# A nanobody against a bacterial ArsR-family regulator

How can a binder cover greasy side chains when charged ones lie right beside them? That is the problem posed by this site on an ArsR-family regulatory protein from Pseudomonadota, where leucines, alanines and a tyrosine share a largely helical surface with acids and lysines.

Target sequence: MSEKTTHPSVEEIELSAVLAALVDAKRRYIVQEFLKLEKGTERHCSAFNLNLSKATTSHHFRKLREAGLISQTDLGNRSVATLRYDDIEQRFPGLLALIANEDNDGVTS

Starting nanobody: QVQLQESGGGLVQPGGSLRLSCAASGSIASFESMGWYRQPPGKQREWVATILKQGYLHYADSVKGRFAISRDNAKNTVYLQMNDLKPEDTAVYYCNAVDKGVLSWGQGTQVTVSS

In silico complex, binder last:
Amino acid sequence: MSEKTTHPSVEEIELSAVLAALVDAKRRYIVQEFLKLEKGTERHCSAFNLNLSKATTSHHFRKLREAGLISQTDLGNRSVATLRYDDIEQRFPGLLALIANEDNDGVTS
Amino acid sequence: QVQLQESGGGLVQPGGSLRLSCAASGSIASFESMGWYRQPPGKQREWVATILKQGYLHYADSVKGRFAISRDNAKNTVYLQMNDLKPEDTAVYYCNAVDKGVLSWGQGTQVTVSS
Repeated sequence: MSEKTTHPSVEEIELSAVLAALVDAKRRYIVQEFLKLEKGTERHCSAFNLNLSKATTSHHFRKLREAGLISQTDLGNRSVATLRYDDIEQRFPGLLALIANEDNDGVTS
Repeated sequence: QVQLQESGGGLVQPGGSLRLSCAASGSIASFESMGWYRQPPGKQREWVATILKQGYLHYADSVKGRFAISRDNAKNTVYLQMNDLKPEDTAVYYCNAVDKGVLSWGQGTQVTVSS
């Protein structure tokens, strides 16, 4: 039985799920990197220089997707993601600004 | 608390342009973000555009390519340049800001696009 990729609708995005996804500093770093990009810019998960295994990286992206922070598109042998900026900003004005301005220097040092 | 005052709304015909201004009571250079939301008649408030402290710009799909957000730190003012206006752009436009983790809203300015 195959697993299907799930994304909550904008109305299904819950604050508790977003906060749970953002507890992890590497996931906050991923969001910070997306915030530097023009809205809708796709990134392969390997573009984030996380120094993690492929499996661990995929786990982080899955947590972000399930919370509604990113949208993932499966391209067969890889996937790309975009930040759901408008959905999060619609539901939780200002939340992404707080993430963007956090000092997160422990993640890549 | 930061106080925000919008101006520049009005009545404009389709295809026209308006520039909204939002003057802040504090130094906007240090704000985490400033942005614009709008509430069309009978609808929920919807996000329009944001400028982050670092200078990154984000726009809703419905306005991308037509609207431009900018700021003038010396005047403590953020702007929304609205071009090629359409009837669906009719709304009360609200400025907001995040400063020191506190979200503040302006009182709104009416934009009406009608022939």

Nobody has measured binding here: every structure and outcome is a computational prediction. Residues are numbered sequentially along each chain, without an antibody numbering scheme. All mutations are in the nanobody, and each mutant is compared with the parent sequence, the best design up to that point.

## CDR2 beside target L35 and Y85

What does H58N, a swap of ring for amide in CDR2, do? Predicted affinity is essentially unchanged, and the parent sequence stays. H58 touches target L35 and Y85 and hydrogen-bonds to the L35 backbone, while the asparagine lies against target K39 and Y85. Contacts elsewhere are both gained and lost, and may cancel out.

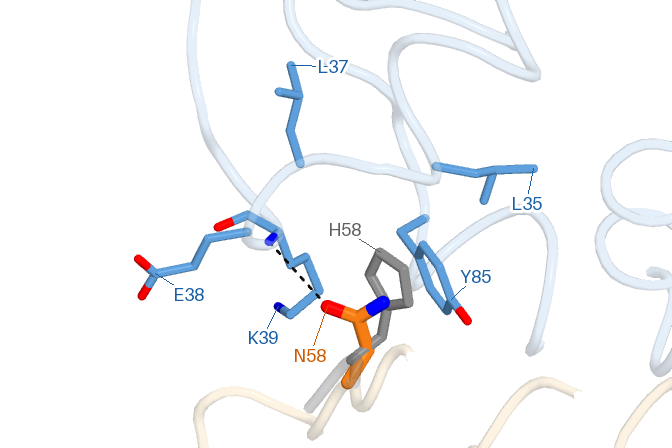
H58N with target L35, L37, E38, K39 and Y85; close-ups show the old side chain in gray, the new one in orange and target residues in blue. Dashes in these pictures mark polar contacts in a single prediction; the text follows the consensus of the predictions, so the two can differ.

How does Y56T, also in CDR2, fare? Computed binding goes down sharply. The tyrosine rests on target L35 and K36, whereas the mutant cannot be placed reliably. A short, polar threonine probably cannot replace that broad ring.

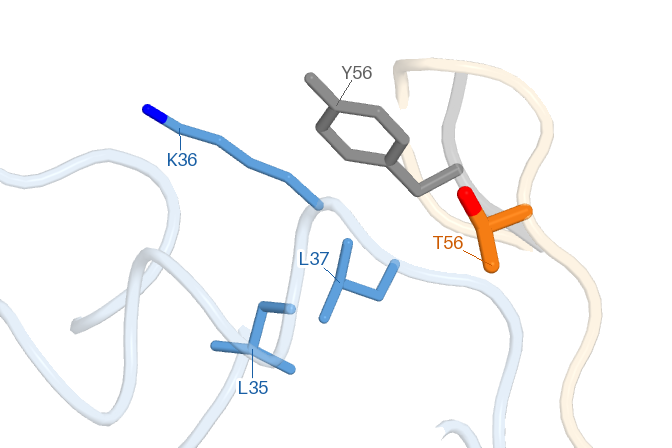
Y56T with target L35, K36 and L37.

What about Y56V, with a nonpolar side chain of threonine's shape? The modelled interaction gets weaker. Valine only grazes target L35 and misses K36, and the nanobody's H58 also loses its nonpolar contact with L35. Short reach is a likely cause.

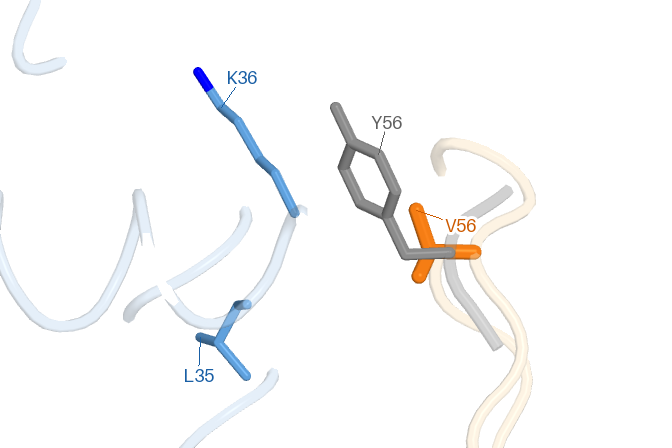
Y56V with target L35 and K36.

What follows from T50D, which puts an acid in CDR2? Predicted affinity decreases greatly. Aspartate keeps the threonine's contact with target Y85 and adds a hydrogen bond to it, but sits close to target E89. Repulsion between the two acids plausibly outweighs the new bond. The nanobody's W47 also loses its backbone hydrogen bond to target Q90.

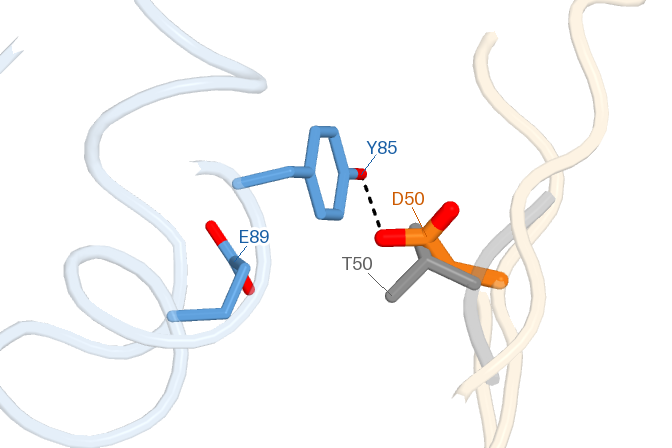
T50D with target Y85 and E89.

## The CDR loops along the target's helices

What happens with S33T, Y59L and G101L, one mutation in each CDR? Computed binding drops steeply. The original residues only brush target A97, K39 and L98, respectively, and the mutant has no dependable pose. Added bulk or altered loop shape could be responsible, but no single mutation can be blamed.

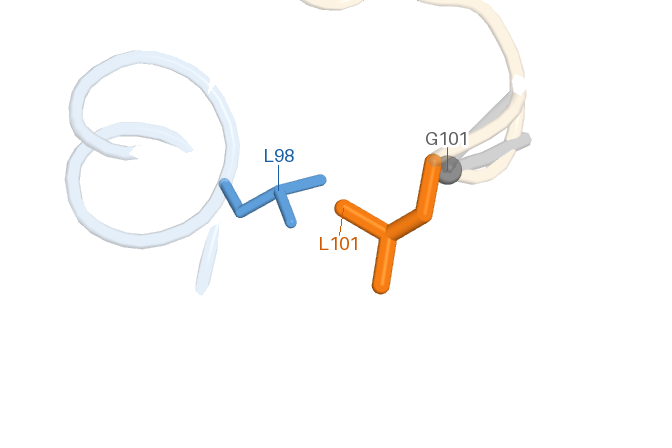
G101L with target L98, the mutant laid onto the parent sequence's pose.

How does Y56L, with a longer aliphatic side chain than valine, compare? The modelled interaction weakens. Leucine reaches target K36 but gives up the tyrosine's contact with L35. Together with the threonine and valine results, this suggests that a flat ring suits the position better than a branched chain.

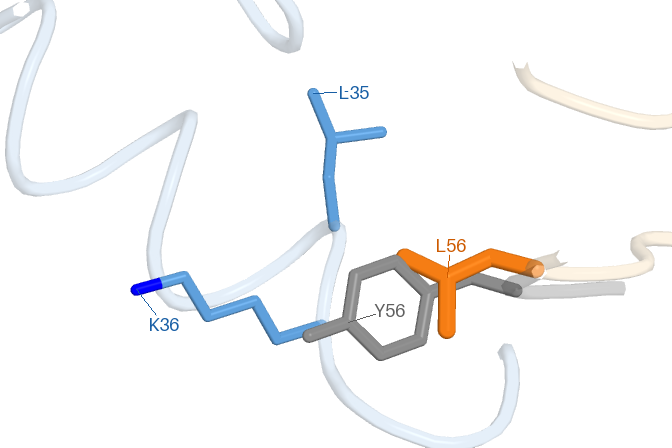
Y56L with target L35 and K36.

What is the effect of E32T in CDR1? Predicted affinity decreases. Threonine still touches target A97 and N101, but the glutamate's backbone hydrogen bond to N101 disappears, as does the contact between nanobody K53 and N101. Branching so near the main chain may shift the loop.

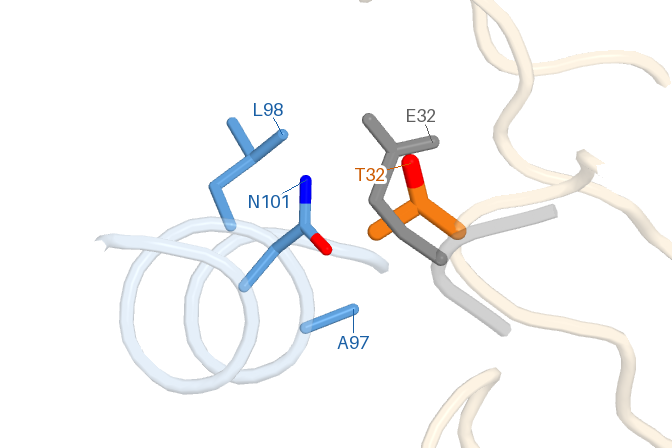
E32T with target A97, L98 and N101.

Does L52I, an exchange of isomers in CDR2, matter? Computed binding goes down. Leucine spans target L35 and A97, while isoleucine meets target A100 instead. Nanobody E32 gains a contact with target L98, apparently too little to compensate. Shape seems to count here as well as hydrophobicity.

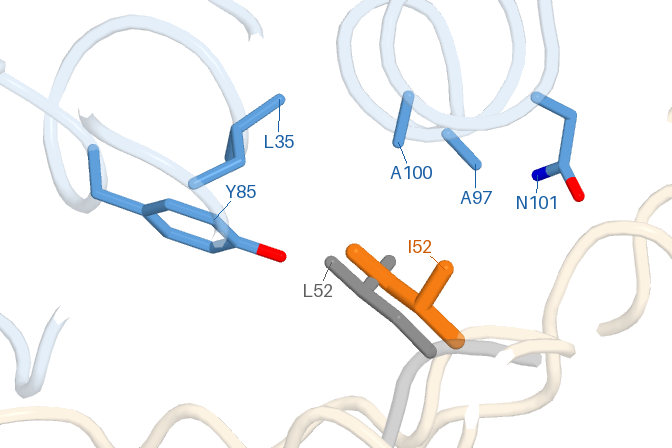
L52I with target L35, Y85, A97, A100 and N101.

What does G101P do in CDR3? The modelled interaction gets weaker. Glycine skims target L98, and proline makes no lasting contact, although nanobody K100 now leans on L98. These small shifts explain little; proline may restrict a loop that needs glycine's freedom.

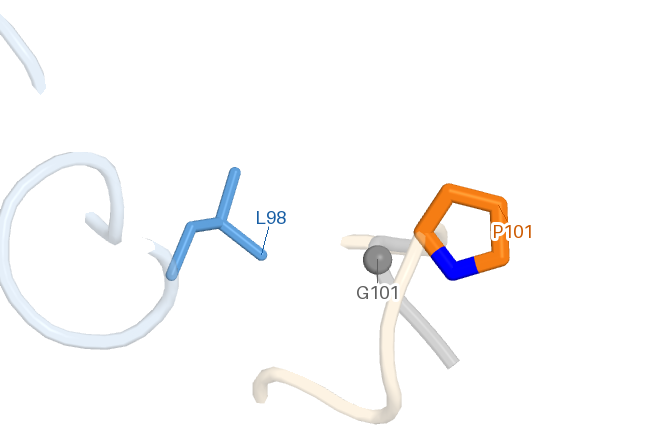
G101P with target L98.

## The length of CDR2

How do T50V, L52P and Y59R fare together? Predicted affinity falls a long way. The parent sequence touches target Y85 through T50, L35 and A97 through L52, and K39 faintly through Y59, but the mutant yields no trustworthy pose. Proline could distort the strand, or arginine could repel target K39; their effects cannot be separated.

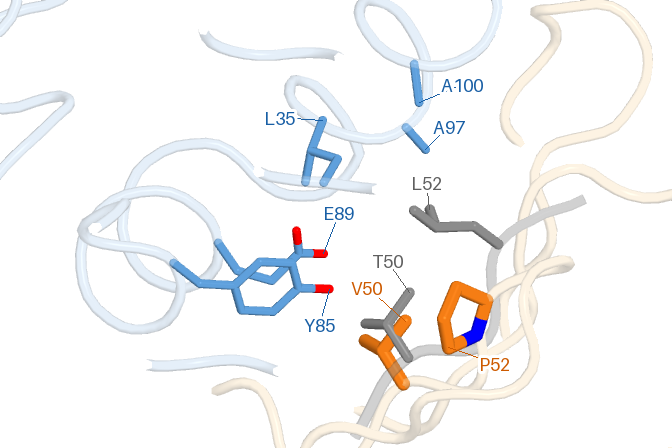
T50V and L52P with target L35, Y85, E89, A97 and A100.

What comes of combining T50E, K53Y and Y56L? Computed binding goes down heavily, and the nanobody adopts a different pose. Position 50 leaves target Y85 for a hydrogen bond with target N77 and a salt bridge with R78. Positions 53 and 56, formerly against target N101 and L35/K36, find no stable partners. An acid at 50 may again be unwelcome near target E89, though all three mutations could contribute.

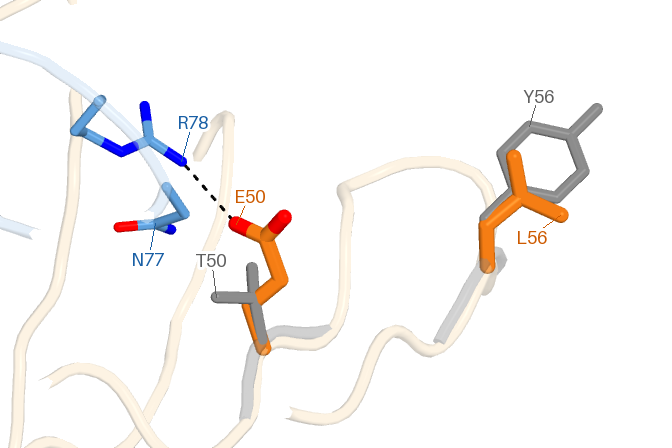
T50E and Y56L with target N77 and R78, the old binder laid onto the new pose.

And what of T50N, Y56H and Y59N together? Predicted affinity increases, and this mutant becomes the parent sequence. N50 keeps the contact with target Y85 and adds hydrogen bonds to Y85 and E89; unlike an acid, an amide can donate to a carboxylate. H56 keeps a ring against target K36, although it and H58 both lose L35. N59 and framework D61 gain backbone hydrogen bonds to target K39 and D86, respectively. This mutant alone cannot apportion the credit.

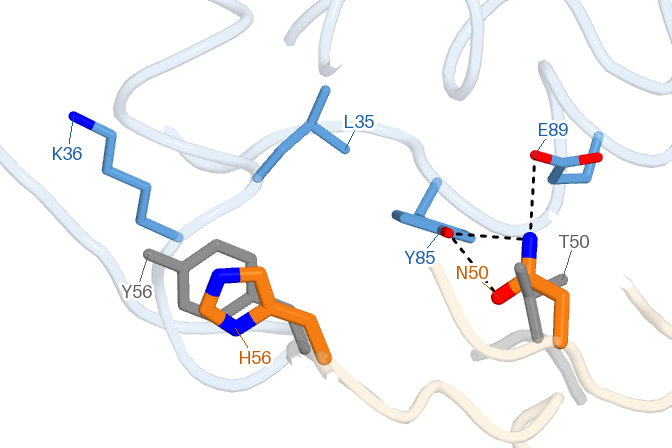
T50N and Y56H with target L35, K36, Y85 and E89.

## CDR1, CDR3 and the flanks of CDR2

What do E32T, N59T and G101S do to this parent sequence? The modelled interaction weakens. T59 retains the backbone bond to target K39, and S101 skims target L98 as glycine does, but T32 again lacks the backbone bond to target N101. Hydrogen bonds from nanobody R45 and W47 to target Q90, and from N50 to target E89, also go. E32T is unfavorable alone in the starting design, so it may contribute here.

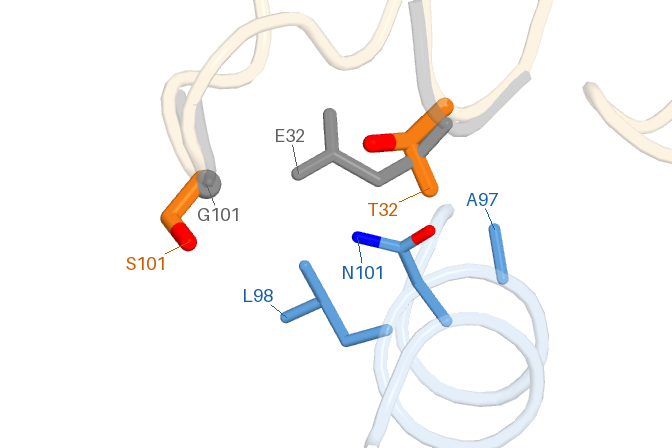
E32T and G101S with target A97, L98 and N101.

What if N59Y restores the original tyrosine? Computed binding goes down. The backbone bond to target K39 survives, but the hydrogen bonds from N50 to target E89 and from D61 to target D86 do not. Asparagine at 59 therefore seems to earn its place indirectly, perhaps by positioning its neighbors.

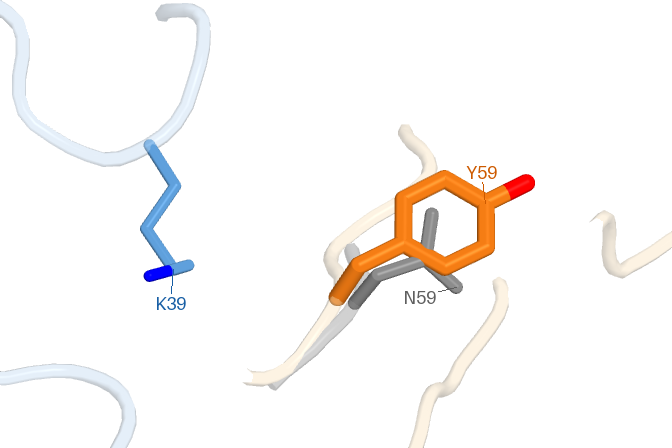
N59Y with target K39.

What is the effect of S33G, which removes a CDR1 side chain? The modelled interaction gets stronger, and the mutation is carried forward. Serine and glycine both only graze target A97, so the explanation probably lies elsewhere. Nanobody V98 now meets target G94 and L98, and H58 regains its hydrogen bond to the target L35 backbone. The extra room or flexibility may let the loops settle closer.

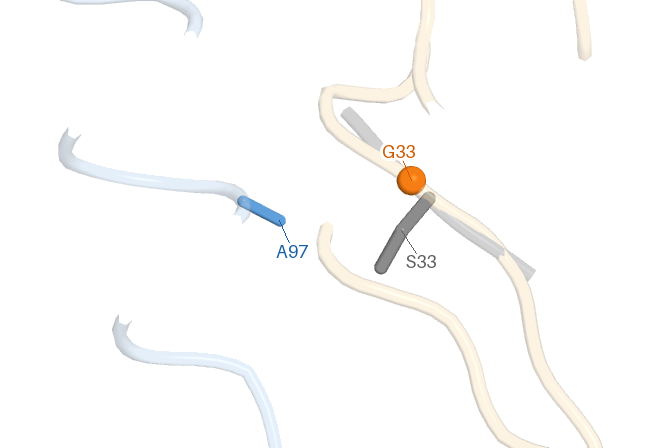
S33G with target A97.

How does H58N behave in this background? Predicted affinity increases, and the mutant becomes the parent sequence. Asparagine keeps the histidine's contact and hydrogen bond with target Y85, but loses target K39 and the bond to the L35 backbone. N50 also loses its bond to target E89, so the contacts do not explain the gain. The same mutation is neutral in the starting design, showing that its effect depends on context.

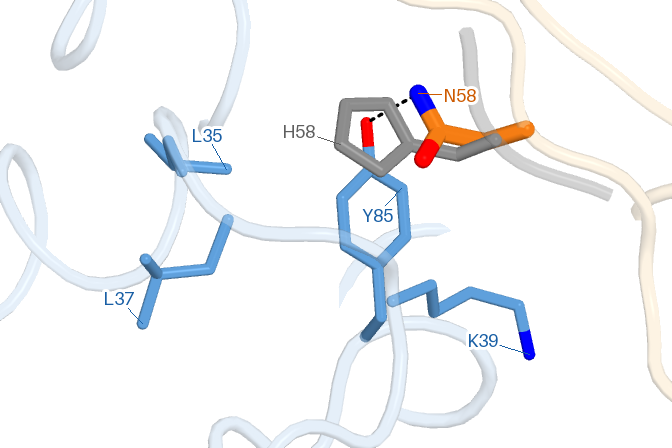
H58N with target L35, L37, K39 and Y85.

What does N50D, a change from amide to acid, do? Computed binding plunges. Asparagine lies against target Y85 and hydrogen-bonds to it, whereas the mutant has no reliable pose. Because the two side chains are almost the same shape, negative charge near target E89 is the likeliest cause, as with T50D.

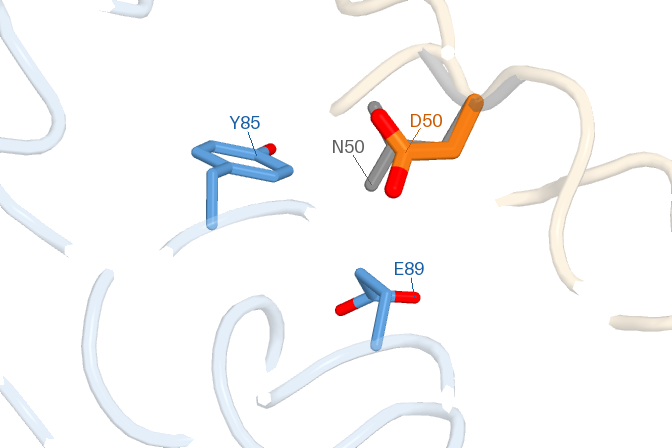
N50D with target Y85 and E89, the mutant laid onto the parent sequence's pose.

## The whole interface

The best design carries S33G, T50N, Y56H, H58N and Y59N. Its predicted affinity is much higher than that of the starting nanobody, and its interface is modelled with confidence.

Final sequence: QVQLQESGGGLVQPGGSLRLSCAASGSIASFEGMGWYRQPPGKQREWVANILKQGHLNNADSVKGRFAISRDNAKNTVYLQMNDLKPEDTAVYYCNAVDKGVLSWGQGTQVTVSS

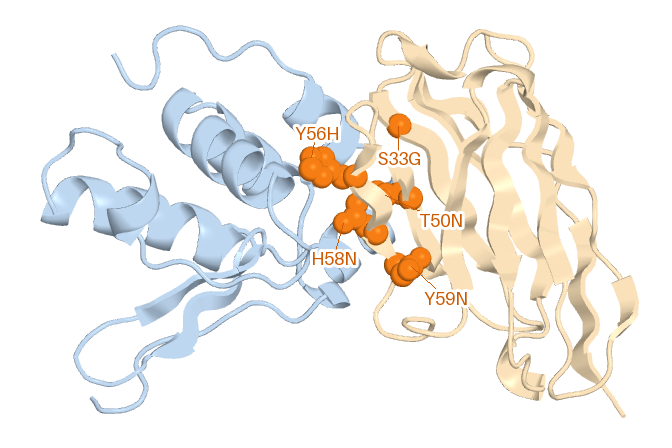
The final complex, with the target in pale blue, the nanobody in pale orange and side chains that differ from the start as orange spheres.

What does this target want from a binder? Around target Y85, the predictions favor neutral hydrogen-bonding side chains, with asparagine at nanobody positions 50 and 58. They favor asparagine over tyrosine at 59, whose backbone bonds to target K39, and a ring at 56 against target K36. Along target A97 to N101, they favor glutamate at 32, leucine at 52 and glycine at 33, with K53 and Q54 meeting N101. Nanobody V98 covers target G94 and L98.

The framework also carries much of the modelled interface, although no mutant tests it. Nanobody Y37, R45 and W47 engage the target stretch from Y85 to P93, W105 joins CDR3's L103 on P93, and D61 forms a salt bridge with target K39.

The predictions argue most strongly against an acid at nanobody position 50 and threonine at 56. They also disfavor valine or leucine at 56, threonine at 32, isoleucine at 52 and proline in place of G101.